# Stepwise substitutions in an antibody Fv modelled against a Ruminococcus excisionase-family protein

The starting design was an antibody Fv positioned against a DNA binding domain protein of the excisionase family from Ruminococcus. Every verdict on binding came from computation on modelled structures, and nothing was measured.

Target sequence: MALTKKSYNKMFKNYPDVVSAKDVAEMVGIGLKKAYRLLRTGEIRAFRCGNTFKAAKIEVIEYIYVRQCAQQKGDDPDKK

Starting design: VH: DVQLVESGGGLVQPGGSRKLSCSASGFTFSSYDMHWVRQAPEKGLEWVAYIIDDGSEQYYADTVKGRFTISRDDPKNTLFLQMTSLRSEDTAMYYCVRVGFGDGSPLLDFWGQGTTLTVSS VL: DIVMTQATSSVPVTPGESVSISCRSSKSYPGNYAFKLLYWFLQRPGQSPQLLIYRGSNRFSGVPDRFSGSGSGTAFTLTISRLEAEDVGVYYCMQTSEDSYTFGAGTKLELK

Modelled complex:
């Protein structure tokens, strides 16, 4: 069963509404390099603040949700 | 005016090496991620590599990993692609591409005229 | 890796008509997620590619409103209303993924 977006909102309630790449890495459960790639490629909608990337927490939750739903439709050989 | 001018192409034998250059002007080069994209004769576009604005990370298409190295010299406003172990499949027009950022998305918003590499025996 | 398929390689066109160009992604996501990663480029004869559409439907600066992007699931469409002679060339879709940028093979519009 896929978790709801409301469940993810509760899970991450202690994260600020605007999160850093480090926060993204922690929330998604990935390395910092991969988090920056997701932000730079637009896979997580981001904005630049000077030399850094930031994202709205809801965009990170959307990313987690859509990846969770993709895996639930079938086994995903693409695990990393 | 924004300009990207590629150079360094030409004829190379298989197994050979070549370094492509891209000279940038009309914008703050150090503020932009940069890409190389190639186009083989009678074929479509293929992404080759990108380097982020501070030069600390580079990413490559699987078809070129281990053979190509992207780099940048920001004081000289120049992007490079060092190519080794060249194959006939690497024959293409090579474009230098600037990446802007808007609306949460990378924007491949300016492309140079390209430089042609021909790998032929 | 994602595969982007443009099944039609060439479309003969006449100025003034409306034309649609199709693109399909091999990877499916719920909702409009894949569409938000979609780009369209135009390469006019003898020129470098230029960005037309990003995030599926956003026109890049200076792109006329006769160009529009649409799609759902894995099927995407670029529509050109009231085609002009200068719109001929090869149209490429592209989608970003975590490690790469993947172009379709292109669809050439050429005057009849």
């Amino acid at each position: 069963m896929a978790l709801t977006k409301k469940s993810y909102n509760k899970m991450f309630k202690n994260y600020p509404d605007v999160v850093s790449a480090k926060d993204v890495a922690e929330m998604v459960g990935i390395g910092l390099k991969k988090a920056y790639r997701l932000l730079r490629t637009g896979e997580i909608r981001a904005f630049r603040c000077g030399n850094t990337f930031k994202a709205a927490k809801i965009e990170v939750i959307e990313y987690i949700y859509v990846r969770q739903c993709a895996q639930q439709k079938g086994d995903d050989p693409d695990k990393k | 005016d924004v300009q990207l001018v590629e150079s360094g192409g030409g004829l190379v034998q298989p197994g050979g090496s070549r370094k492509l250059s891209c000279s940038a002007s009309g914008f703050t080069f150090s503020s932009y991620d940069m890409h190389w994209v190639r186009q083989a004769p009678e074929k479509g576009l293929e992404w080759v590599a990108y380097i982020i604005d501070d030069g600390s990370e580079q990413y490559y298409a699987d078809t070129v990993k281990g053979r190509f190295t992207i780099s940048r010299d920001d004081p000289k406003n120049t992007l490079f692609l060092q190519m080794t172990s060249l194959r006939s499949e690497d024959t293409a027009m090579y474009y230098c591409v600037r990446v802007g950022f808007g609306d949460g998305s990378p924007l491949l918003d300016f492309w140079g005229q390209g430089t042609t590499l021909t790998v032929s025996s | 890796d994602i595969v982007m398929t443009q099944a039609t390689s060439s479309v003969p066109v006449t100025p003034g008509e409306s034309v649609s160009i199709s693109c399909r992604s091999s990877k499916s996501y719920p909702g409009n997620y894949a569409f938000k990663l979609l780009y369209w480029f135009l390469q006019r004869p003898g020129q470098s590619p230029q960005l037309l559409i990003y995030r599926g439907s956003n026109r890049f600066s200076g792109v006329p409103d006769r160009f529009s992007g649409s799609g759902s699931g894995t099927a995407f469409t670029l529509t050109i209303s009231r085609l002009e002679a200068e719109d001929v060339g090869v149209y490429y879709c592209m989608q970003t993924s975590e490690d790469s940028y993947t172009f379709g093979a292109g669809t050439k519009l050429e005057l009849k």

Antibody residues carry the prefix H: (heavy chain) or L: (light chain) and are numbered sequentially along each chain, rather than by an antibody numbering scheme. Residues without a prefix belong to the target.

The heavy chain faced a strongly basic surface. H:D33 and H:D53 formed salt bridges with R40, H:D53 also paired with R48, H:E57 with K33, and H:D103 with R45. Around these charges, H:Y59 lay against R37, H:I52 against R40, H:P106 against R40 and T41, and H:F101 against A46, R48 and F53.

In the light chain, CDR-L1 covered E43 and the stretch from V66 to A70, while CDR-L3 hydrogen-bonded to T41 and E43 and made a salt bridge with R37. Each step was built on and compared with the working design, meaning the best design up to that point.

## Step 1. L:Y29M and L:R55W

The combination of L:Y29M and L:R55W was predicted to bind worse. In CDR-L1, L:Y29 had hydrogen-bonded to R67 and rested against R67 and A70. In CDR-L2, L:R55 had lain against R45 despite their like charges.

Tryptophan removed that repulsion but added a bulky ring, and methionine lacked the tyrosine's ring and hydroxyl. The variant could not be placed reliably on the target, and the loss could not be assigned to either substitution. Both were discarded.

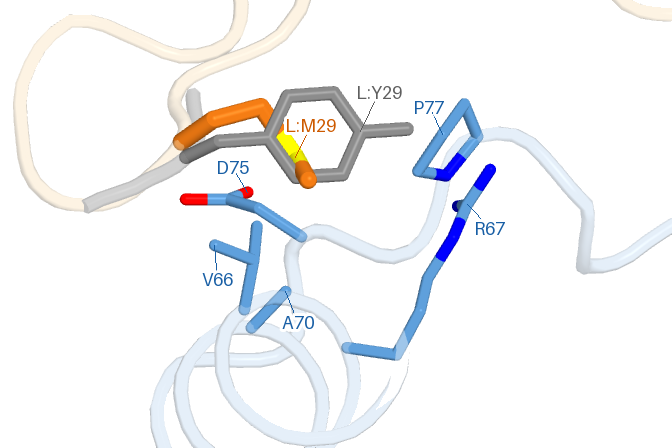
L:Y29M near V66, R67 and A70, with the old side chain in gray, the new one in orange and target residues in blue. Here and below, any dashes link polar atoms that lie close in one sampled model; the text counts only contacts that most of the models share.

## Step 2. L:S97D

L:S97D was predicted to be neutral. The CDR-L3 serine had only grazed T41 and E43, and the aspartate placed a negative charge near E43 without gaining a salt bridge. Although the target was basic overall, this spot apparently offered an acid no advantage. The serine was retained.

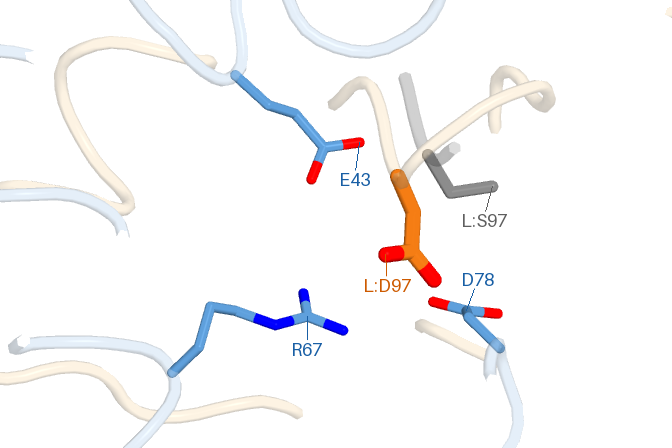
L:S97D with E43, R67 and D78 of the target.

## Step 3. H:P106R

Predicted binding was far worse with H:P106R. The CDR-H3 proline had sat against R40 and T41, and with arginine in its place no dependable pose emerged. A long cation beside R40 may have been both repelled and crowded, and the loop may also have relied on proline's rigidity. The substitution was rejected.

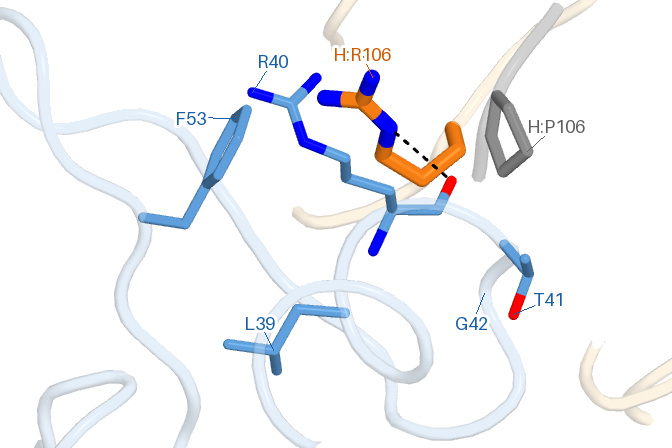
H:P106R beside the target segment from L39 to G42, with F53.

## Step 4. H:E57Y

H:E57Y was predicted to be beneficial. The CDR-H2 glutamate had lain along K33 and formed a salt bridge with it. Tyrosine gave up the charge pair but stayed against K33 and also reached Y36.

The neighbouring residues engaged as well: the backbone of H:Q58 hydrogen-bonded to K33, and H:Y59 both leaned on K33 and hydrogen-bonded to its backbone. An aromatic ring against the lysine's aliphatic stem, with the loop settled around it, appeared to be worth more than the salt bridge. This variant became the working design.

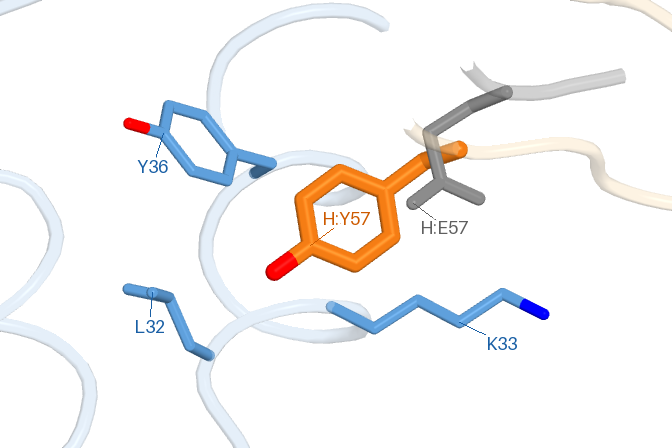
H:E57Y with L32, K33 and Y36 of the target.

## Step 5. H:D33A and H:Y57E

Together, H:D33A and H:Y57E were predicted to be strongly deleterious, and the model no longer settled on a convincing complex. Alanine removed the salt bridge from CDR-H1 to R40, while glutamate removed the ring that had covered K33 and Y36.

Because H:Y57E restored the original residue, this variant differed from the starting design only by H:D33A. The starting design had a defined pose, which pointed to the acid facing R40 as an important anchor. Neither substitution was kept.

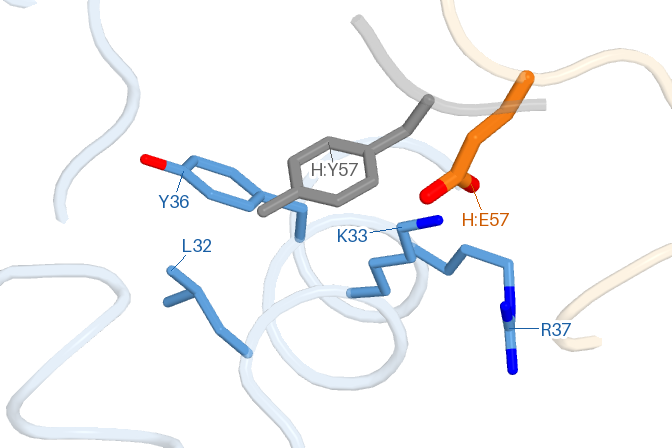
H:Y57E, one of the two substitutions, near L32, K33, Y36 and R37.

## Step 6. L:P30M

The L:P30M variant was predicted to bind worse. Proline at this CDR-L1 position had nestled against V66 and C69, whereas methionine retained only V66. Hydrophobicity alone was evidently insufficient, perhaps because the compact ring fitted the helix surface and shaped the loop in a way that a flexible chain could not. The proline stayed.

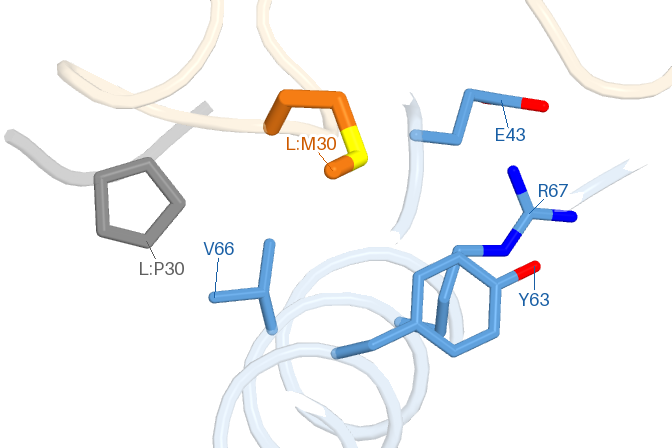
L:P30M with E43, Y63, V66 and R67, shown with the old binder superposed on the new pose.

## Step 7. H:G104H and L:S100D

A large drop in predicted binding followed H:G104H and L:S100D. H:G104 in CDR-H3 had skimmed G42, R45 and A46, and L:S100 in CDR-L3 had been in marginal contact with R37. The variant lacked a trustworthy pose.

A glycine so near the target may have left no room for a histidine ring, and the aspartate may have disturbed an already acidic loop. The two effects could not be separated, and the working design was unchanged.

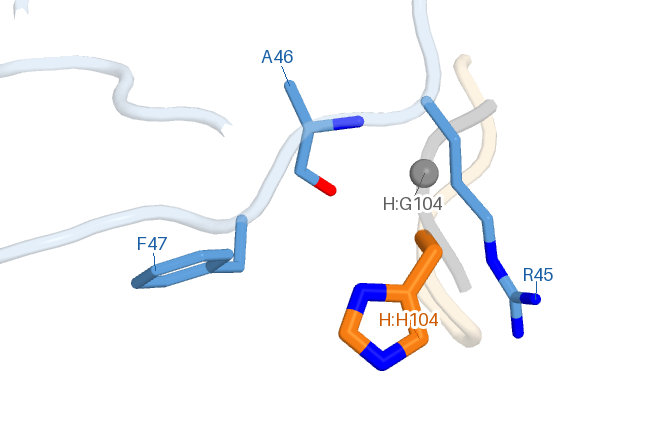
H:G104H beside R45, A46 and F47 of the target.

## Step 8. L:G31D and L:D99E

With L:G31D and L:D99E, the Fv was predicted to bind better. L:G31 in CDR-L1 had made no consistent contact. The aspartate formed a salt bridge with K5 and lay against E62, despite sharing its charge. In CDR-L3, position L:99 made the same backbone hydrogen bond to R37 before and after the change.

The new link to K5 was the more plausible source of the gain, although this step alone could not establish that. Both substitutions entered the working design.

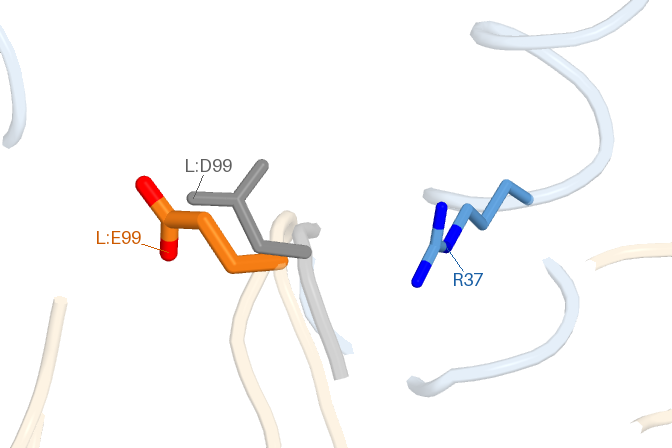
L:D99E with R37 of the target.

## Step 9. H:P106K and L:Y29E

The pair H:P106K and L:Y29E was predicted to bind far worse, and its placement on the target was uncertain. H:P106 had rested on R40 and T41, and L:Y29 on V66, R67 and A70.

Lysine put a positive charge next to R40, as arginine had in step 3. Glutamate could in principle have paired with R67, but it offered little to the nonpolar V66 and A70. Either change could have been responsible, and both were dropped.

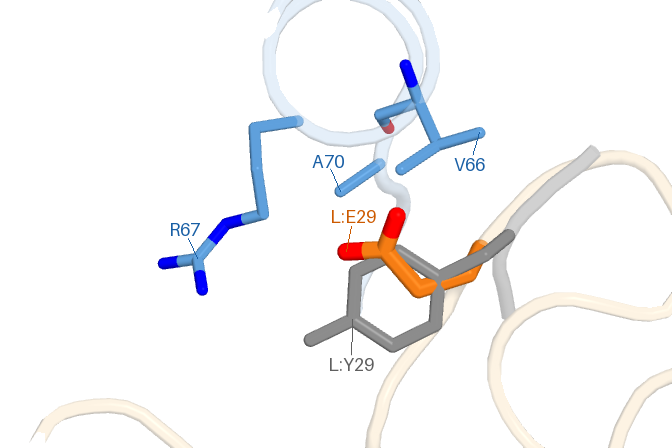
L:Y29E near V66, R67 and A70, with the variant superposed on the earlier design's pose.

## Step 10. L:D31E and L:L37E

L:D31E with L:L37E was predicted to be highly deleterious. L:D31 had paired with K5 while lying close to E62, and L:L37, also in CDR-L1, had pressed against E43. No reliable pose remained to show the new contacts.

Replacing the leucine probably set one carboxylate against another at E43, and the longer acid at L:31 may have shifted the balance between K5 and E62. Neither explanation was tested alone, and the variant was set aside.

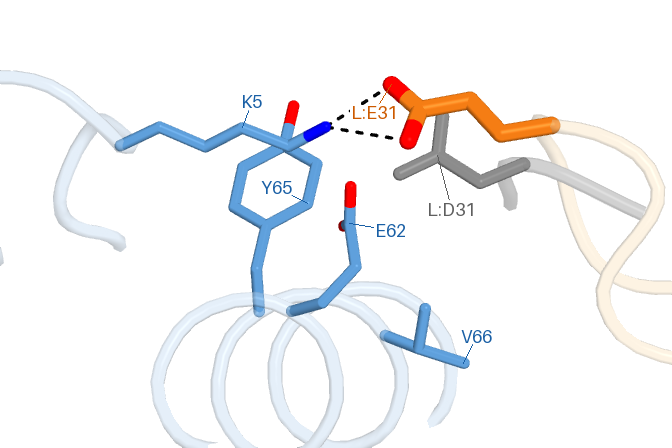
L:D31E with K5, E62, Y65 and V66 of the target.

## Step 11. L:E99D

The reversion L:E99D left predicted binding about the same. Aspartate kept the backbone hydrogen bond to R37, lay against that residue and formed a salt bridge with K34, but it also came near the like charge of E43.

Since either acid served here, the gain in step 8 could be attributed mainly to L:G31D. The working design kept L:E99.

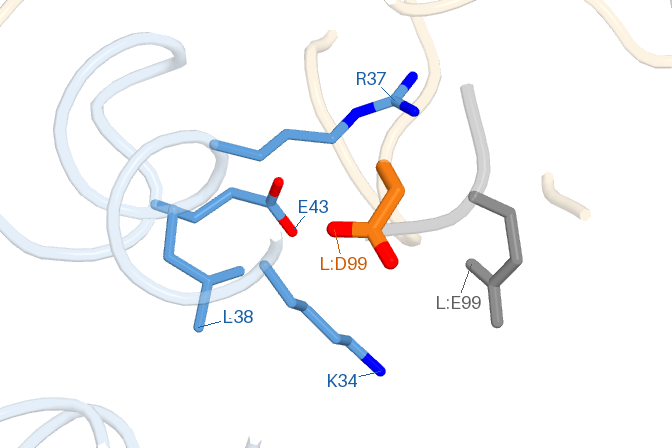
L:E99D among K34, R37, L38 and E43.

## Step 12. H:Y59F

H:Y59F was predicted to make no appreciable difference. Phenylalanine preserved the CDR-H2 contacts with K33 and R37 and lost the hydrogen bond to the K33 backbone. This suggested that the hydroxyl added little and that the ring, lying along the basic side chains, supplied whatever the position contributed. Tyrosine was retained.

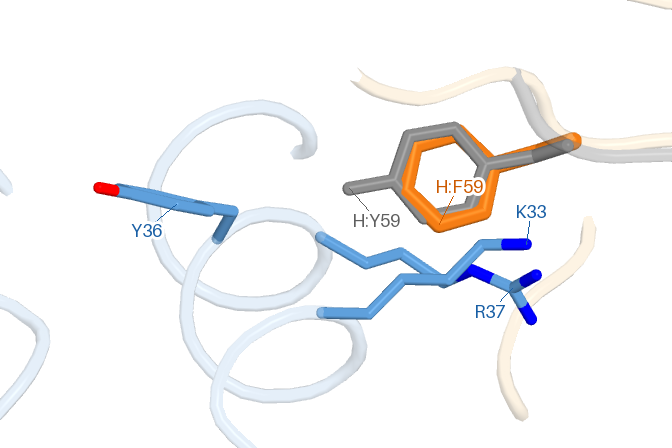
H:Y59F with K33, Y36 and R37 of the target.

## Step 13. L:T96N

L:T96N was predicted to bind far worse. Like the CDR-L3 threonine, asparagine hydrogen-bonded to the T41 backbone, and it also packed against T41. Elsewhere, H:P106 lost contact with R40 and L:Y33 no longer lay against E43, while H:F101 gained R48 and L:E99 formed a salt bridge with R37.

The local contacts did not explain so large a loss. The scattered changes hinted that the small, branched threonine helped to seat both chains. The substitution was not adopted.

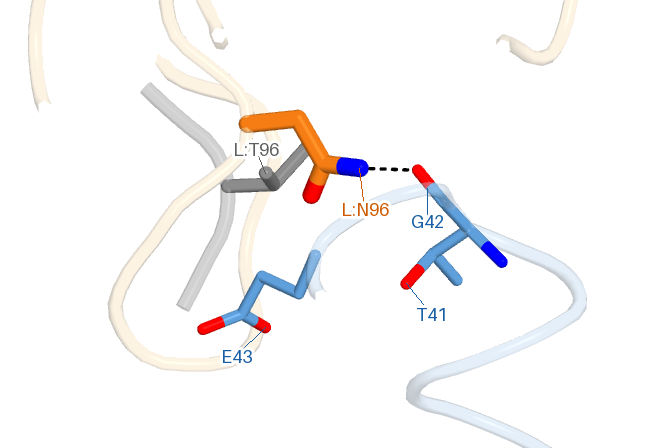
L:T96N beside T41, G42 and E43.

## Step 14. H:Y50W

The H:Y50W variant was predicted to bind better. Tyrosine at this CDR-H2 position had contacted R40, whereas tryptophan spanned both R37 and R40, about one helical turn apart. The broad indole ring was well suited to arginine's flat guanidinium group and aliphatic stem, and the added coverage probably accounted for the gain. H:W50 was carried forward.

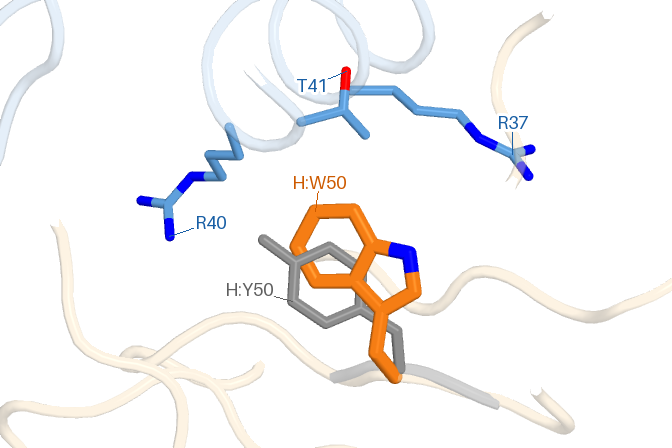
H:Y50W with R37, R40 and T41 of the target.

## Step 15. H:Y57F and H:F101A

Combining H:Y57F with H:F101A was predicted to be deleterious. Phenylalanine at H:57 kept the contacts with K33 and Y36. In CDR-H3, H:F101 had lain against R40, A46 and F53, and alanine made no lasting contact there.

Removal of that ring was the likelier cause, although neither substitution was examined alone. The working design kept both original residues.

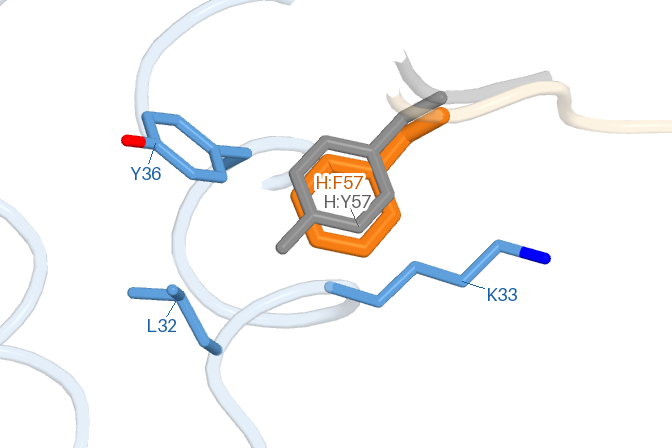
H:Y57F near L32, K33 and Y36.

## Step 16. L:S97H

Binding was predicted to be worse with L:S97H. Serine had brushed E43, and histidine made only glancing contact with E43 and R67. Farther away, H:W50 lost R37, H:Y57 lost Y36, and H:Q58 lost its hydrogen bond to K33. A new backbone hydrogen bond between H:G104 and A46 and a salt bridge from L:E99 to R37 apparently did not compensate.

Given that the smaller aspartate had been tolerated in step 2, the ring may have nudged the Fv and loosened CDR-H2. The serine remained.

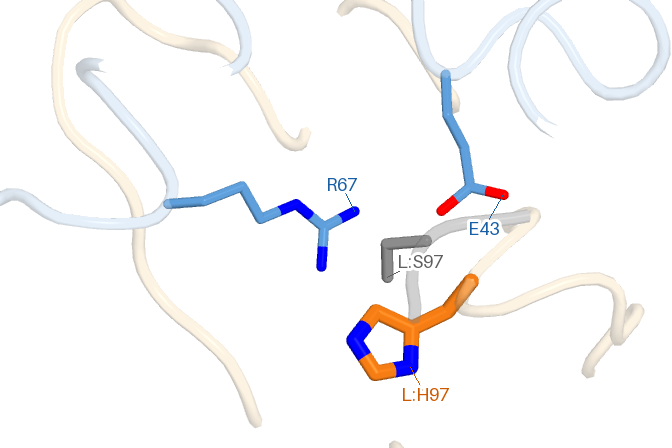
L:S97H with E43 and R67 of the target.

## Step 17. L:P30S

L:P30S was predicted to be deleterious. Proline had fitted against Y65, V66 and C69, which serine scarcely reached, and a new contact between L:D31 and V66 did not make up the difference. With methionine also disfavored in step 6, the position seemed to need proline's compact nonpolar shape, its backbone restraint, or both. The substitution was discarded.

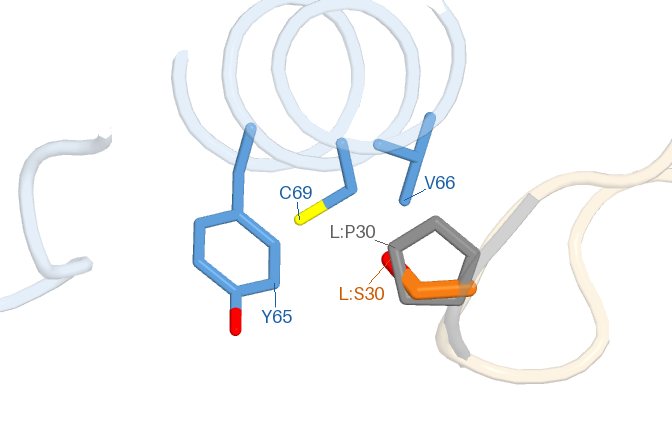
L:P30S facing Y65, V66 and C69.

## Final design

The best design overall was the one obtained in step 14, carrying H:Y50W, H:E57Y, L:G31D and L:D99E. It was predicted to bind far better than the starting design, and its interface was modelled with confidence.

Final sequence: VH: DVQLVESGGGLVQPGGSRKLSCSASGFTFSSYDMHWVRQAPEKGLEWVAWIIDDGSYQYYADTVKGRFTISRDDPKNTLFLQMTSLRSEDTAMYYCVRVGFGDGSPLLDFWGQGTTLTVSS VL: DIVMTQATSSVPVTPGESVSISCRSSKSYPDNYAFKLLYWFLQRPGQSPQLLIYRGSNRFSGVPDRFSGSGSGTAFTLTISRLEAEDVGVYYCMQTSEESYTFGAGTKLELK

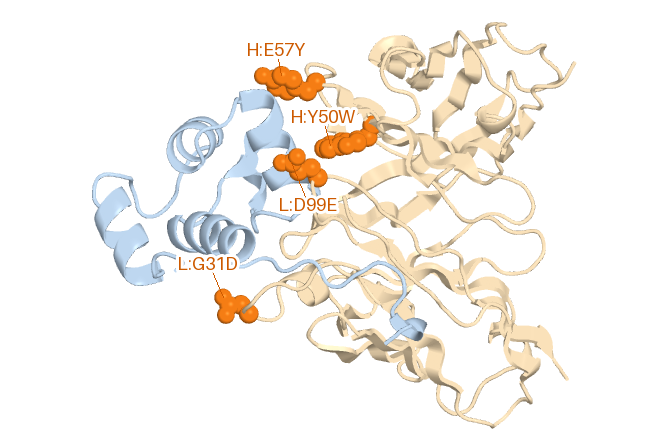
The whole final complex, with the target in pale blue, the binder in pale orange and the side chains that differ from the start as orange spheres.

## What the predictions favored at this target

Along the basic helix from K33 to R40, the predictions favored aromatic rings laid against the long side chains: tryptophan at H:50, tyrosine rather than glutamate at H:57, and either tyrosine or phenylalanine at H:59. Phenylalanine at H:101 probably played a similar part against R40, A46 and F53.

Acids were favored where they had a definite partner, as with H:D33 at R40 and L:D31 at K5. H:D53 paired with R40 and R48 but was never varied, and L:99 accepted either acid. An extra acid near E43 brought no predicted gain at L:97 and, at L:37, was part of a strongly disfavored pair.

Compact residues were preferred at the close-fitting positions: proline at H:106 against R40 and T41, threonine at L:96 by the T41 backbone, and proline at L:30 against Y65, V66 and C69. The predictions argued against a positive charge at H:106, a bulky ring at L:97, and even the modest change to asparagine at L:96. They also supported keeping L:Y29 and H:G104, though less firmly, because those residues were changed only alongside others.